Target: Acetyltransferase, from Actinomycetes (possibly one domain of it): MGEQKERMLRGELYRDNDPELEAERERAQRLCDEFNRSEAGERAGREATLRALLGKFGEGSWIRPRFQCDYGYLIEIGTNSFLNFDAILLDCAPISIGNDVSIGPRCQLLTALHPMEDHELRRQRWETAAPIRIGNNVWFGGGVIVCPGVTVGDDTVVGAGSVVTRDLPPKVFAAGNPARVIREL
Binder, a nanobody, as the starting baseline: QVQLVESGGGSVQAGGSLRLSCAASGYTGIFLLVGWFRQAPGKEREGVAALSVLFGSTYYADSVKGRFTVSLDNAKNTVYLQMNSLKPEDTALYYCAASTEYGSGRLRAEQYQYWGQGTQVTVSA

A model of the two together, with the target as the first chain:
Amino acid sequence: MGEQKERMLRGELYRDNDPELEAERERAQRLCDEFNRSEAGERAGREATLRALLGKFGEGSWIRPRFQCDYGYLIEIGTNSFLNFDAILLDCAPISIGNDVSIGPRCQLLTALHPMEDHELRRQRWETAAPIRIGNNVWFGGGVIVCPGVTVGDDTVVGAGSVVTRDLPPKVFAAGNPARVIREL
Amino acid sequence: QVQLVESGGGSVQAGGSLRLSCAASGYTGIFLLVGWFRQAPGKEREGVAALSVLFGSTYYADSVKGRFTVSLDNAKNTVYLQMNSLKPEDTALYYCAASTEYGSGRLRAEQYQYWGQGTQVTVSA
Repeated sequence: MGEQKERMLRGELYRDNDPELEAERERAQRLCDEFNRSEAGERAGREATLRALLGKFGEGSWIRPRFQCDYGYLIEIGTNSFLNFDAILLDCAPISIGNDVSIGPRCQLLTALHPMEDHELRRQRWETAAPIRIGNNVWFGGGVIVCPGVTVGDDTVVGAGSVVTRDLPPKVFAAGNPARVIREL
Repeated sequence: QVQLVESGGGSVQAGGSLRLSCAASGYTGIFLLVGWFRQAPGKEREGVAALSVLFGSTYYADSVKGRFTVSLDNAKNTVYLQMNSLKPEDTALYYCAASTEYGSGRLRAEQYQYWGQGTQVTVSA
């Protein structure tokens, strides 16, 4: 394991143009391309490709093409969870999705960060990432965006089109940009 | 130099319990998987339990599910295997292993690059 991969995995500043990281993203892209080319009804083939791509893909879970991610092995999905069309998971840090989760179409889980205040570090292409954790029995409406470092608690529902910039407690309905808790469930 | 050192082995009667420990030293990077393997005389080495370090997810061989628990203490760089309800069939040399890569075979020996020397567990009828 090279230095840049170690830094990325520790949540430290790293450079993604590192040859090891580039090769890992290329592998993930090939597997995503294979999955996205599959025909409807190729359930066994799709499942095999997802298990080769993802760090964990629990029993009964299902993803509809198209699907994109950076590395794949930094994504764990529990049992009986569903990702609808056009999910994008930028897994520069761990993304965990629990059991019985329903993710609407065009949702994005974005772990990547670039320096905001240090303009020179940003020019030099330094970046970091923060993990995303989605609890059990969560439902996202279509087009939900989750920002780096966010945890969404168990049994929470997020309204379509919301941008989740901070942790959400369990058992709430949240919506908006930025998402706010609307009511307890 | 990476070292994995197992401890906690010994002899116990059927139905008893043991806790194995594996201390890691000499590695400044990140392990992605840690696991326990065992080898009985005349048999091939088999995976027993594994843990994904970044996620905390655990994996078990069917023969030990519900009886064994793998855990990690990050502060001590130590992996544990709690073995309960031990059977004579659990008699083996137990190895700690670690990987710097993910793969689909979390209980497959080929997934792991670093190995300890093993600790003996003997379960009497």
Everything said here about structure or binding is computed, not measured: the complexes are predicted models, judged at the interface between the two chains. Residues are numbered sequentially along each chain.

Problem: Gly29 sits in the binder's first binding loop, CDR1, where it only grazes the target's Glu6 and Arg10. The candidate is G29K. Characterise its predicted effect on binding to the target.

Solution: Binding is predicted to suffer badly, and the baseline stays as it was. The model finds no reliable placement for Lys29, so there are no new contacts to read. A likely reason is size: glycine has no side chain, and lysine puts a long one into a place that had held almost nothing.

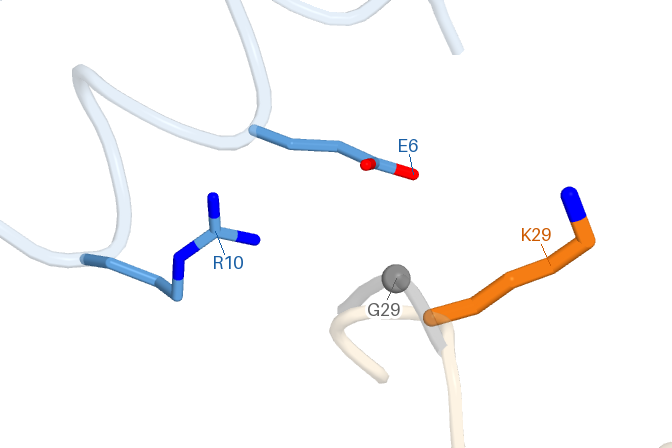
G29K in close-up, with the old side chain in gray, the new one in orange and the target's Glu6 and Arg10 in blue. In every panel, a dashed line is a polar contact in that particular model; the description keeps to bonds found in a majority of the models.

Problem: Tyr102, in the binder's CDR3, packs against the target's Tyr73. The candidate is Y102F, which removes only the hydroxyl from the ring. Would the complex be expected to be more or less stable?

Solution: More stable, by prediction, and this candidate becomes the baseline. Phe102 still packs on the target's Tyr73 and now also on Lys5, Leu9 and Leu74. The old hydroxyl had no polar partner on the target, so losing it probably costs little, while the plain ring suits the nonpolar leucines.

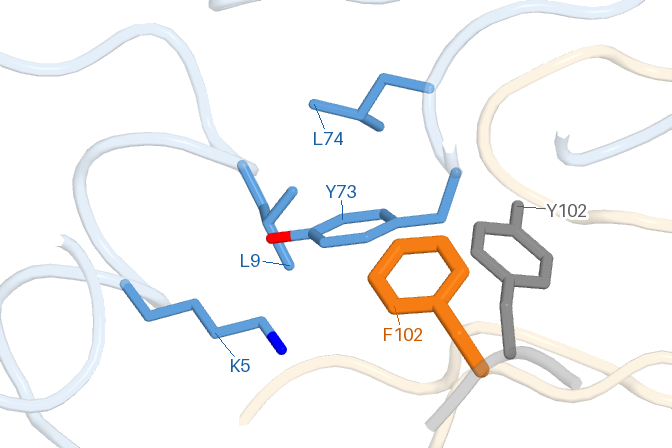
Y102F beside the target's Lys5, Leu9, Tyr73 and Leu74.

Problem: Two changes come together, Y27K/S57N. The binder's Tyr27, in CDR1, has no steady contact with the target. Its Ser57, in CDR2, hydrogen-bonds to the target's Glu76. With both changes in place, would the binder be predicted to hold the target more firmly?

Solution: No, far less firmly, so the baseline is kept. Neither Lys27 nor Asn57 can be placed with confidence. Asparagine is polar, as serine is, but larger, and may fit less well beside Glu76. That is only a guess, because the pair was not separated and the model offers no contacts to settle it.

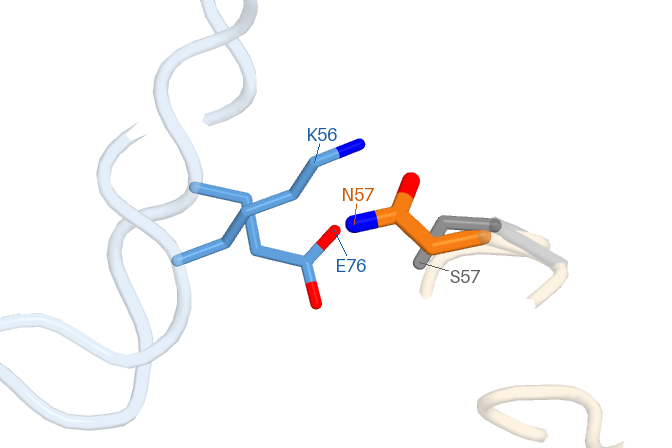
S57N laid onto the earlier design's pose, near the target's Lys56 and Glu76.

Problem: The candidate F102N/R106K changes two CDR3 residues. Phe102 packs on the target's Lys5, Leu9, Tyr73 and Leu74, and the side chain of Arg106 hydrogen-bonds to the backbone of Gly55. Weaker or stronger, by prediction: the binder with both changes?

Solution: Stronger, and the baseline moves to this candidate. The side chain of Asn102 hydrogen-bonds to the backbone of the target's Tyr73 and to Glu76. Lys106 keeps the bond to Gly55 and adds a salt bridge with Glu76. Elsewhere, the binder's Leu32 now packs on Tyr73, Ser52 hydrogen-bonds to Glu76 and Tyr59 packs on Lys56. The likely theme is charge: polar and positive groups suit the acidic Glu76. The two changes share the credit.

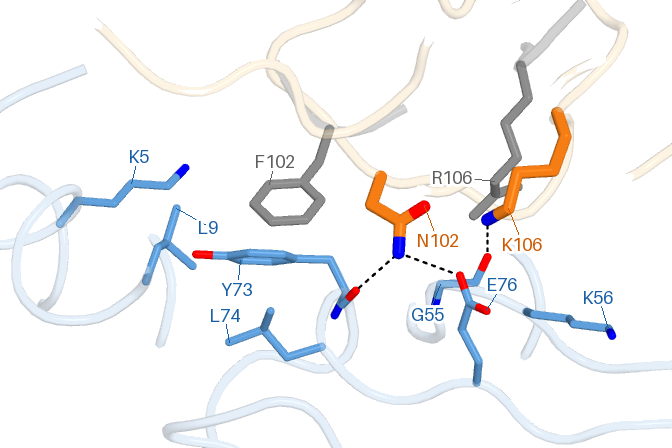
F102N and R106K among the target's Lys5, Leu9, Gly55, Lys56, Tyr73, Leu74 and Glu76.

Problem: The candidate S52T/F55I alters CDR2. Ser52 hydrogen-bonds to the target's Glu76, and Phe55 packs across Leu74, Ile75, Glu76, Pro94, Ile95 and Ser96. Does the pair confer improved recognition of the target, as modelled?

Solution: No; recognition is predicted to worsen, and the baseline stands. Thr52 keeps the hydrogen bond and also packs on Glu76, but Ile55 reaches only Glu76, Pro94 and Ser96. Farther off, Tyr59 loses its hydrogen bond to Glu76, Lys106 its salt bridge there, and Ser104 its bond to the backbone of Arg51. These lost polar ties probably matter, though nothing here shows which change disturbs them.

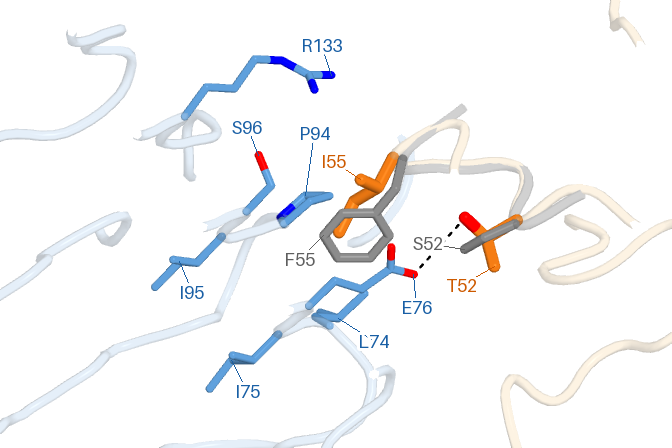
S52T and F55I near the target's Leu74, Ile75, Glu76, Pro94, Ile95 and Ser96.

Problem: The candidate is I30L/S104E. In CDR1, Ile30 packs on the target's Met1, Leu9 and Arg10. In CDR3, Ser104 packs on Arg51, and its side chain hydrogen-bonds to that residue's backbone. Characterise the predicted effect on binding.

Solution: Binding is predicted to suffer, and the baseline is unchanged. Leu30 packs only on Leu9. Glu104 forms a salt bridge with Arg51, a natural pairing of opposite charges, but the bond to the backbone is gone. Tyr59 and Lys106 also lose their polar contacts with Glu76. The new salt bridge apparently does not repay these losses, whose source the paired changes leave open.

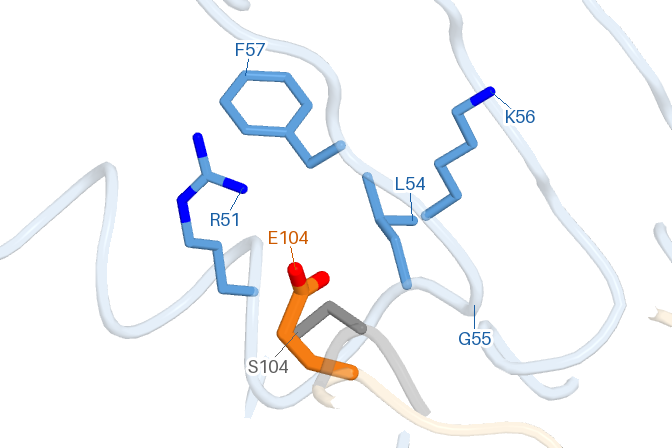
S104E beside the target's Arg51, Leu54, Gly55, Lys56 and Phe57.

Problem: The candidate is T28E/S104N. Thr28, in CDR1, lies close to the target's Glu6 and Arg10 with hardly any contact. Ser104 again packs on Arg51 and hydrogen-bonds to its backbone. Would the predicted complex be more or less stable?

Solution: More stable, and this candidate is the new baseline. The side chain of Asn104 hydrogen-bonds to the backbone of the target's Arg51, Leu54 and Phe57, and it packs on Arg51 and Lys56. Its own backbone also bonds to that of Gly55. Asn102 now packs on Gly55, while Glu28 makes only slight contact with Met1. Asparagine's side chain is longer than serine's and still polar, which probably lets it reach more of this loop. The contacts point to position 104, but the pair was not separated.

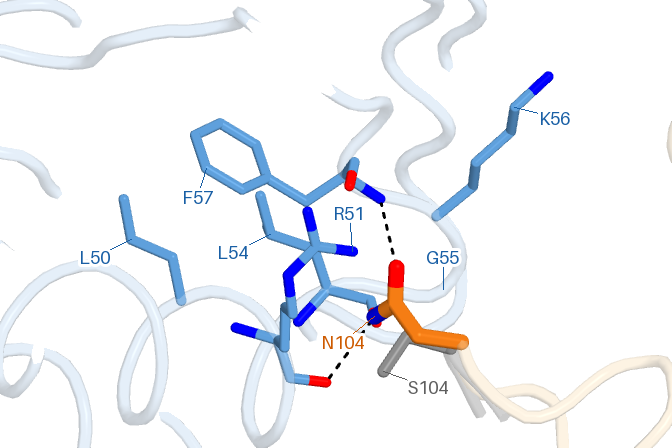
S104N against the target's Leu50, Arg51, Leu54, Gly55, Lys56 and Phe57.

Problem: The candidate is G29T/S52G. In the baseline Gly29 lightly touches the target's Met1 and Glu6, and Ser52 hydrogen-bonds to Glu76. Had both changes been made, would the binder be expected to hold on more firmly?

Solution: No, much less firmly, and the baseline remains. The model cannot settle either new residue against the target. Threonine is far smaller than lysine and uncharged, yet it too adds bulk where glycine had none, which may be the trouble at position 29. The accompanying change at 52 keeps this uncertain.

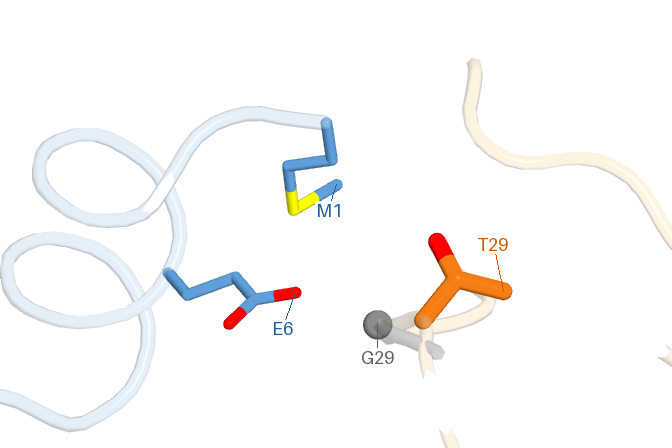
G29T near the target's Met1 and Glu6.

Problem: The candidate is I30V/N104G. Ile30 packs on the target's Met1, Glu6, Leu9 and Arg10. Asn104 carries the hydrogen bonds to the loop from Arg51 to Phe57 and packs on Arg51 and Lys56. Weaker or stronger, as predicted?

Solution: Much weaker, so the baseline is kept. Val30 still packs on Leu9 and Arg10, but Gly104 has no steady contact with the target. Tyr59 no longer packs on Lys56, and Asn102 loses both its packing on Gly55 and its hydrogen bond to Glu76. Glycine has no side chain to replace asparagine's bonds, a likely cause, though the valine may contribute.

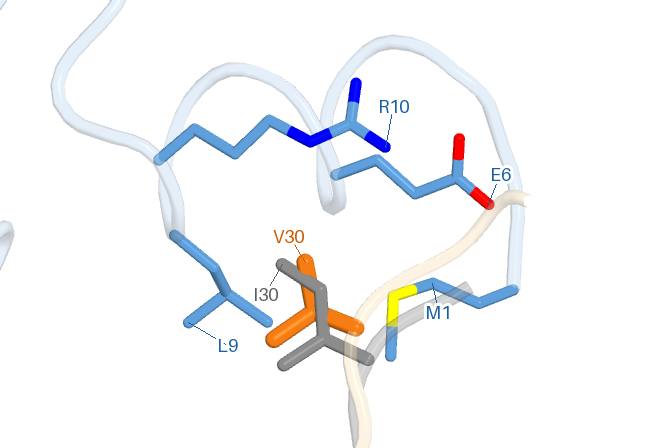
I30V beside the target's Met1, Glu6, Leu9 and Arg10.

Problem: The candidate I30L/F55L puts leucine at two nonpolar positions. Ile30 packs on the target's Met1, Glu6, Leu9 and Arg10; Phe55 packs on Leu74, Ile75, Glu76, Pro94 and Ser96. Is recognition of the target predicted to improve?

Solution: No, it worsens greatly, and the baseline holds. Leu30 gives up only Glu6. Leu55 gives up Leu74 and Ile75, and Asn102 stops packing on Gly55. The smaller, non-aromatic side chain at 55 covers less of the target, but these modest losses hardly explain so large a drop.

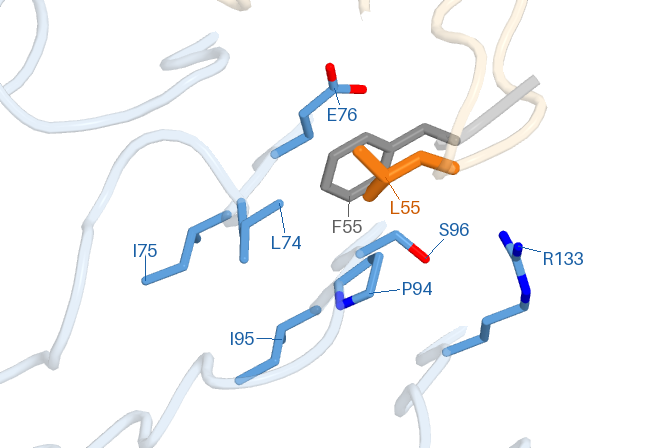
F55L near the target's Leu74, Ile75, Glu76, Pro94, Ile95 and Ser96.

Problem: The candidate is N104G alone. Asn104 bonds to the backbone of the target's Arg51, Leu54, Gly55 and Phe57, and packs on Arg51 and Lys56. Characterise the predicted effect on binding.

Solution: Binding is predicted to suffer severely, and the baseline stays. Gly104 keeps no steady contact, and Asn102 no longer packs on Gly55. Phe55 gains packing on Ile95, which evidently does not compensate. With no other change present, the loss traces to position 104, most simply to the missing polar side chain.

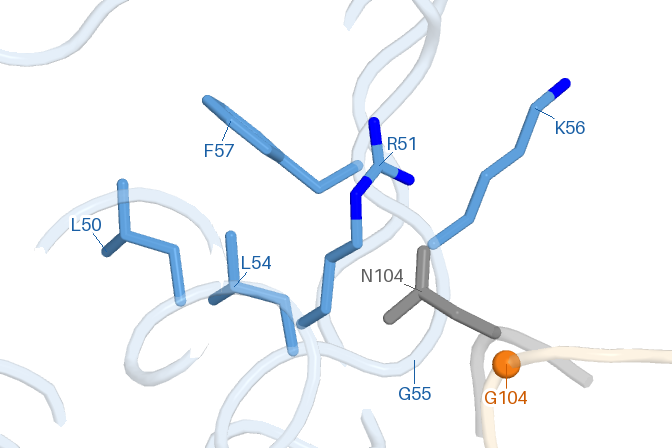
N104G against the target's Leu50, Arg51, Leu54, Gly55, Lys56 and Phe57.

Problem: The candidate is S52A/G103V. Ser52 hydrogen-bonds to the target's Glu76, while Gly103, in CDR3, just brushes Leu54 and Gly55. Is the complex expected to be more or less stable?

Solution: About equally stable, so the baseline is not replaced. Ala52 has only a faint contact with Glu76, Val103 only a faint one with Gly55, and the binder's own Leu54 stops packing on the target's Pro94. Glu76 still has other polar partners on the binder, which may be why the bond from Ser52 can be spared.

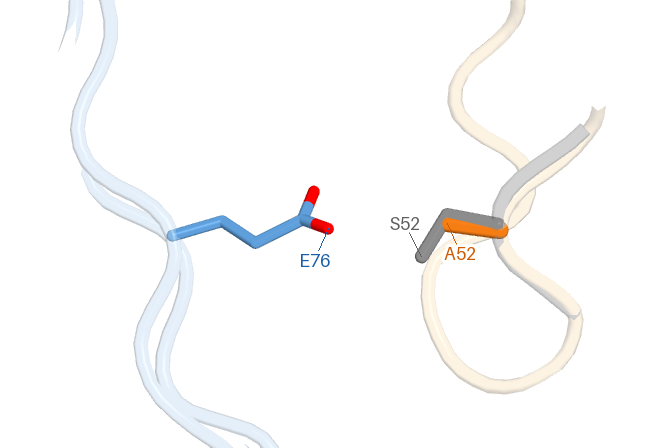
S52A beside the target's Glu76.

Problem: The candidate is N102Y/G105A. Asn102 packs on the target's Gly55 and hydrogen-bonds to Glu76 and to the backbone of Tyr73. Gly105, also in CDR3, has no steady contact. Would the binder be predicted to grip more firmly?

Solution: No, far less firmly, and the baseline is retained. Tyr102 packs on Tyr73 but makes neither hydrogen bond. Ala105 touches nothing steadily. Ile30 loses Met1, Leu32 loses Tyr73, and Asn104 loses its bond to the backbone of Leu54; the backbone of Glu28 gains one to Arg10. Trading a compact polar group for a bulky ring probably hurts here, though the alanine's share is unknown.

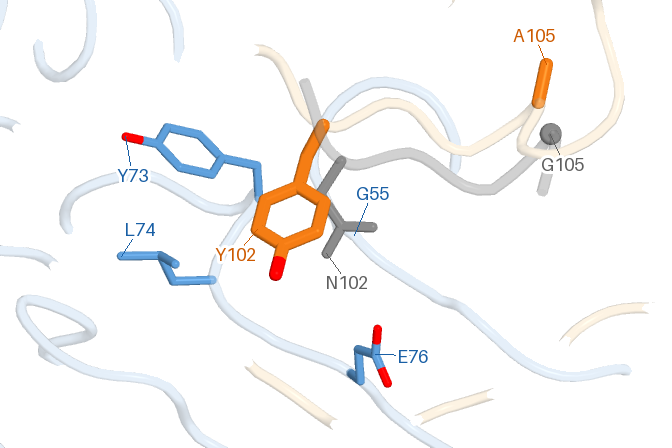
N102Y and G105A near the target's Gly55, Tyr73, Leu74 and Glu76.

Problem: The candidate is L54I/F55Y, two neighbors in CDR2. The binder's Leu54 packs on the target's Pro94, and Phe55 packs on Leu74, Ile75, Glu76, Pro94 and Ser96. Weaker or stronger, by prediction?

Solution: Much weaker; the baseline stands. Neither new residue settles into a trustworthy position. Tyrosine brings a polar hydroxyl to a largely nonpolar patch, which may be unwelcome, but without reliable contacts the blame cannot be divided.

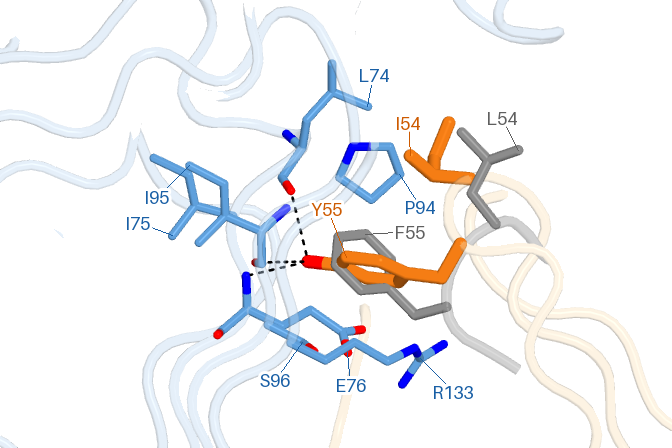
L54I and F55Y near the target's Leu74, Ile75, Glu76, Pro94, Ile95 and Ser96.

Problem: The candidate is F55I alone, with Phe55 packing as before on the target's Leu74, Ile75, Glu76, Pro94 and Ser96. Does the change confer improved recognition, as modelled?

Solution: No; recognition is predicted to be nearly unaffected, and the baseline stays. Ile55 packs only on Glu76 and Pro94, but Asn102 now packs on Tyr73 and Lys106 on Lys56. Isoleucine is still nonpolar, and the added packing elsewhere may offset what the ring gave.

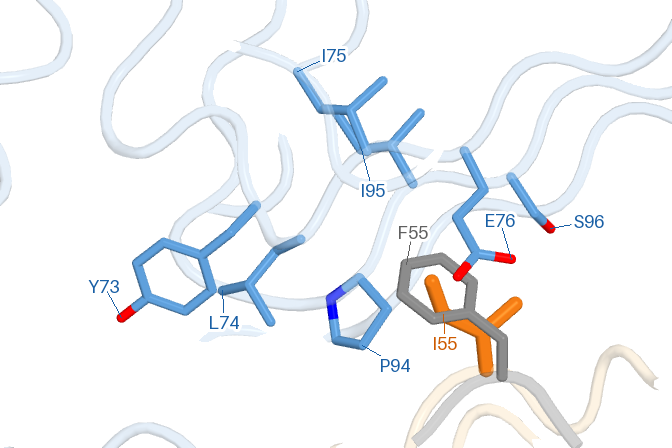
F55I among the target's Tyr73, Leu74, Ile75, Glu76, Pro94, Ile95 and Ser96.

Problem: The candidate is L32Y. Leu32, in CDR1, packs on the target's Tyr73. Characterise the predicted effect on binding.

Solution: Binding is predicted to suffer. Tyr32 still packs on Tyr73 and gains a hydrogen bond to Lys5, but Ile30 loses Glu6 and the binder's Leu54 loses Pro94. The larger side chain may disturb its neighbors; the contacts alone do not fully account for the result.

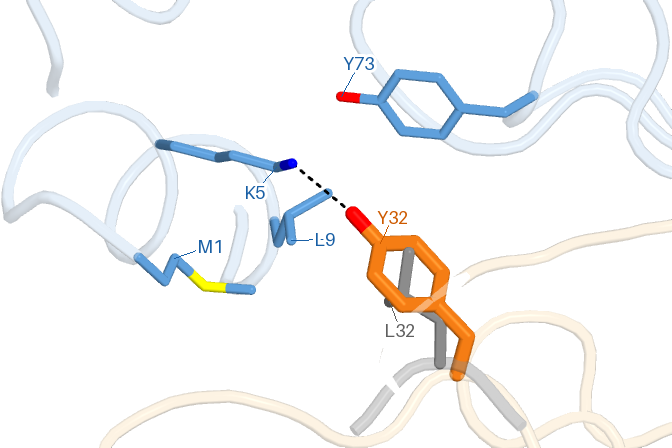
L32Y beside the target's Met1, Lys5, Leu9 and Tyr73.

The baseline after T28E/S104N is therefore the best design overall, predicted to bind far better than the starting one. It carries T28E, Y102N, S104N and R106K: QVQLVESGGGSVQAGGSLRLSCAASGYEGIFLLVGWFRQAPGKEREGVAALSVLFGSTYYADSVKGRFTVSLDNAKNTVYLQMNSLKPEDTALYYCAASTENGNGKLRAEQYQYWGQGTQVTVSA

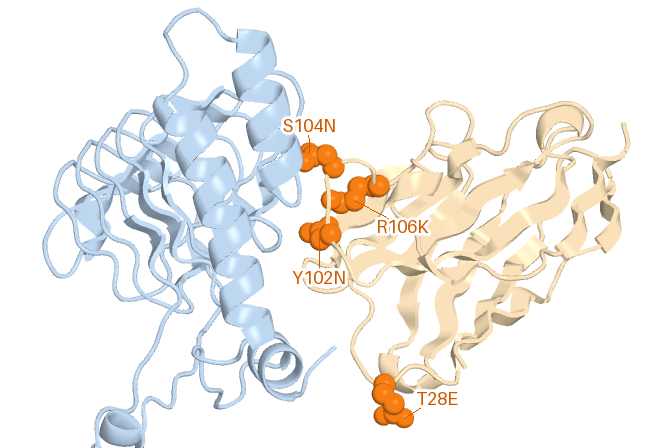
The whole final complex, with the target in pale blue, the binder in pale orange and the side chains that differ from the start as orange spheres.

What does this target want from a binder? The predictions favor polar side chains in CDR3. Position 104 has the clearest case: asparagine ties down the loop from Arg51 to Phe57, and glycine alone there is very costly. At 102, phenylalanine improves on tyrosine, and asparagine, arriving with Lys106, does better still. Lys106 suits the acidic Glu76, which also draws Ser57 and Tyr59. Ser52 seems less essential.

CDR1 and CDR2 supply nonpolar packing. Position 55 wants a nonpolar side chain: phenylalanine and isoleucine are predicted to serve about equally, while leucine and tyrosine did poorly, each alongside another change. Leucine suits position 32 better than tyrosine. Isoleucine at 30 is the safe choice, though its replacements were never tried alone.

What should be avoided? Chiefly, side chains at position 29, where lysine alone is very harmful and threonine, in company, fared no better. Asparagine at 57 is also doubtful, though tested only with Y27K. Glu28 belongs to the best design, but its slight contact leaves its own value unproven.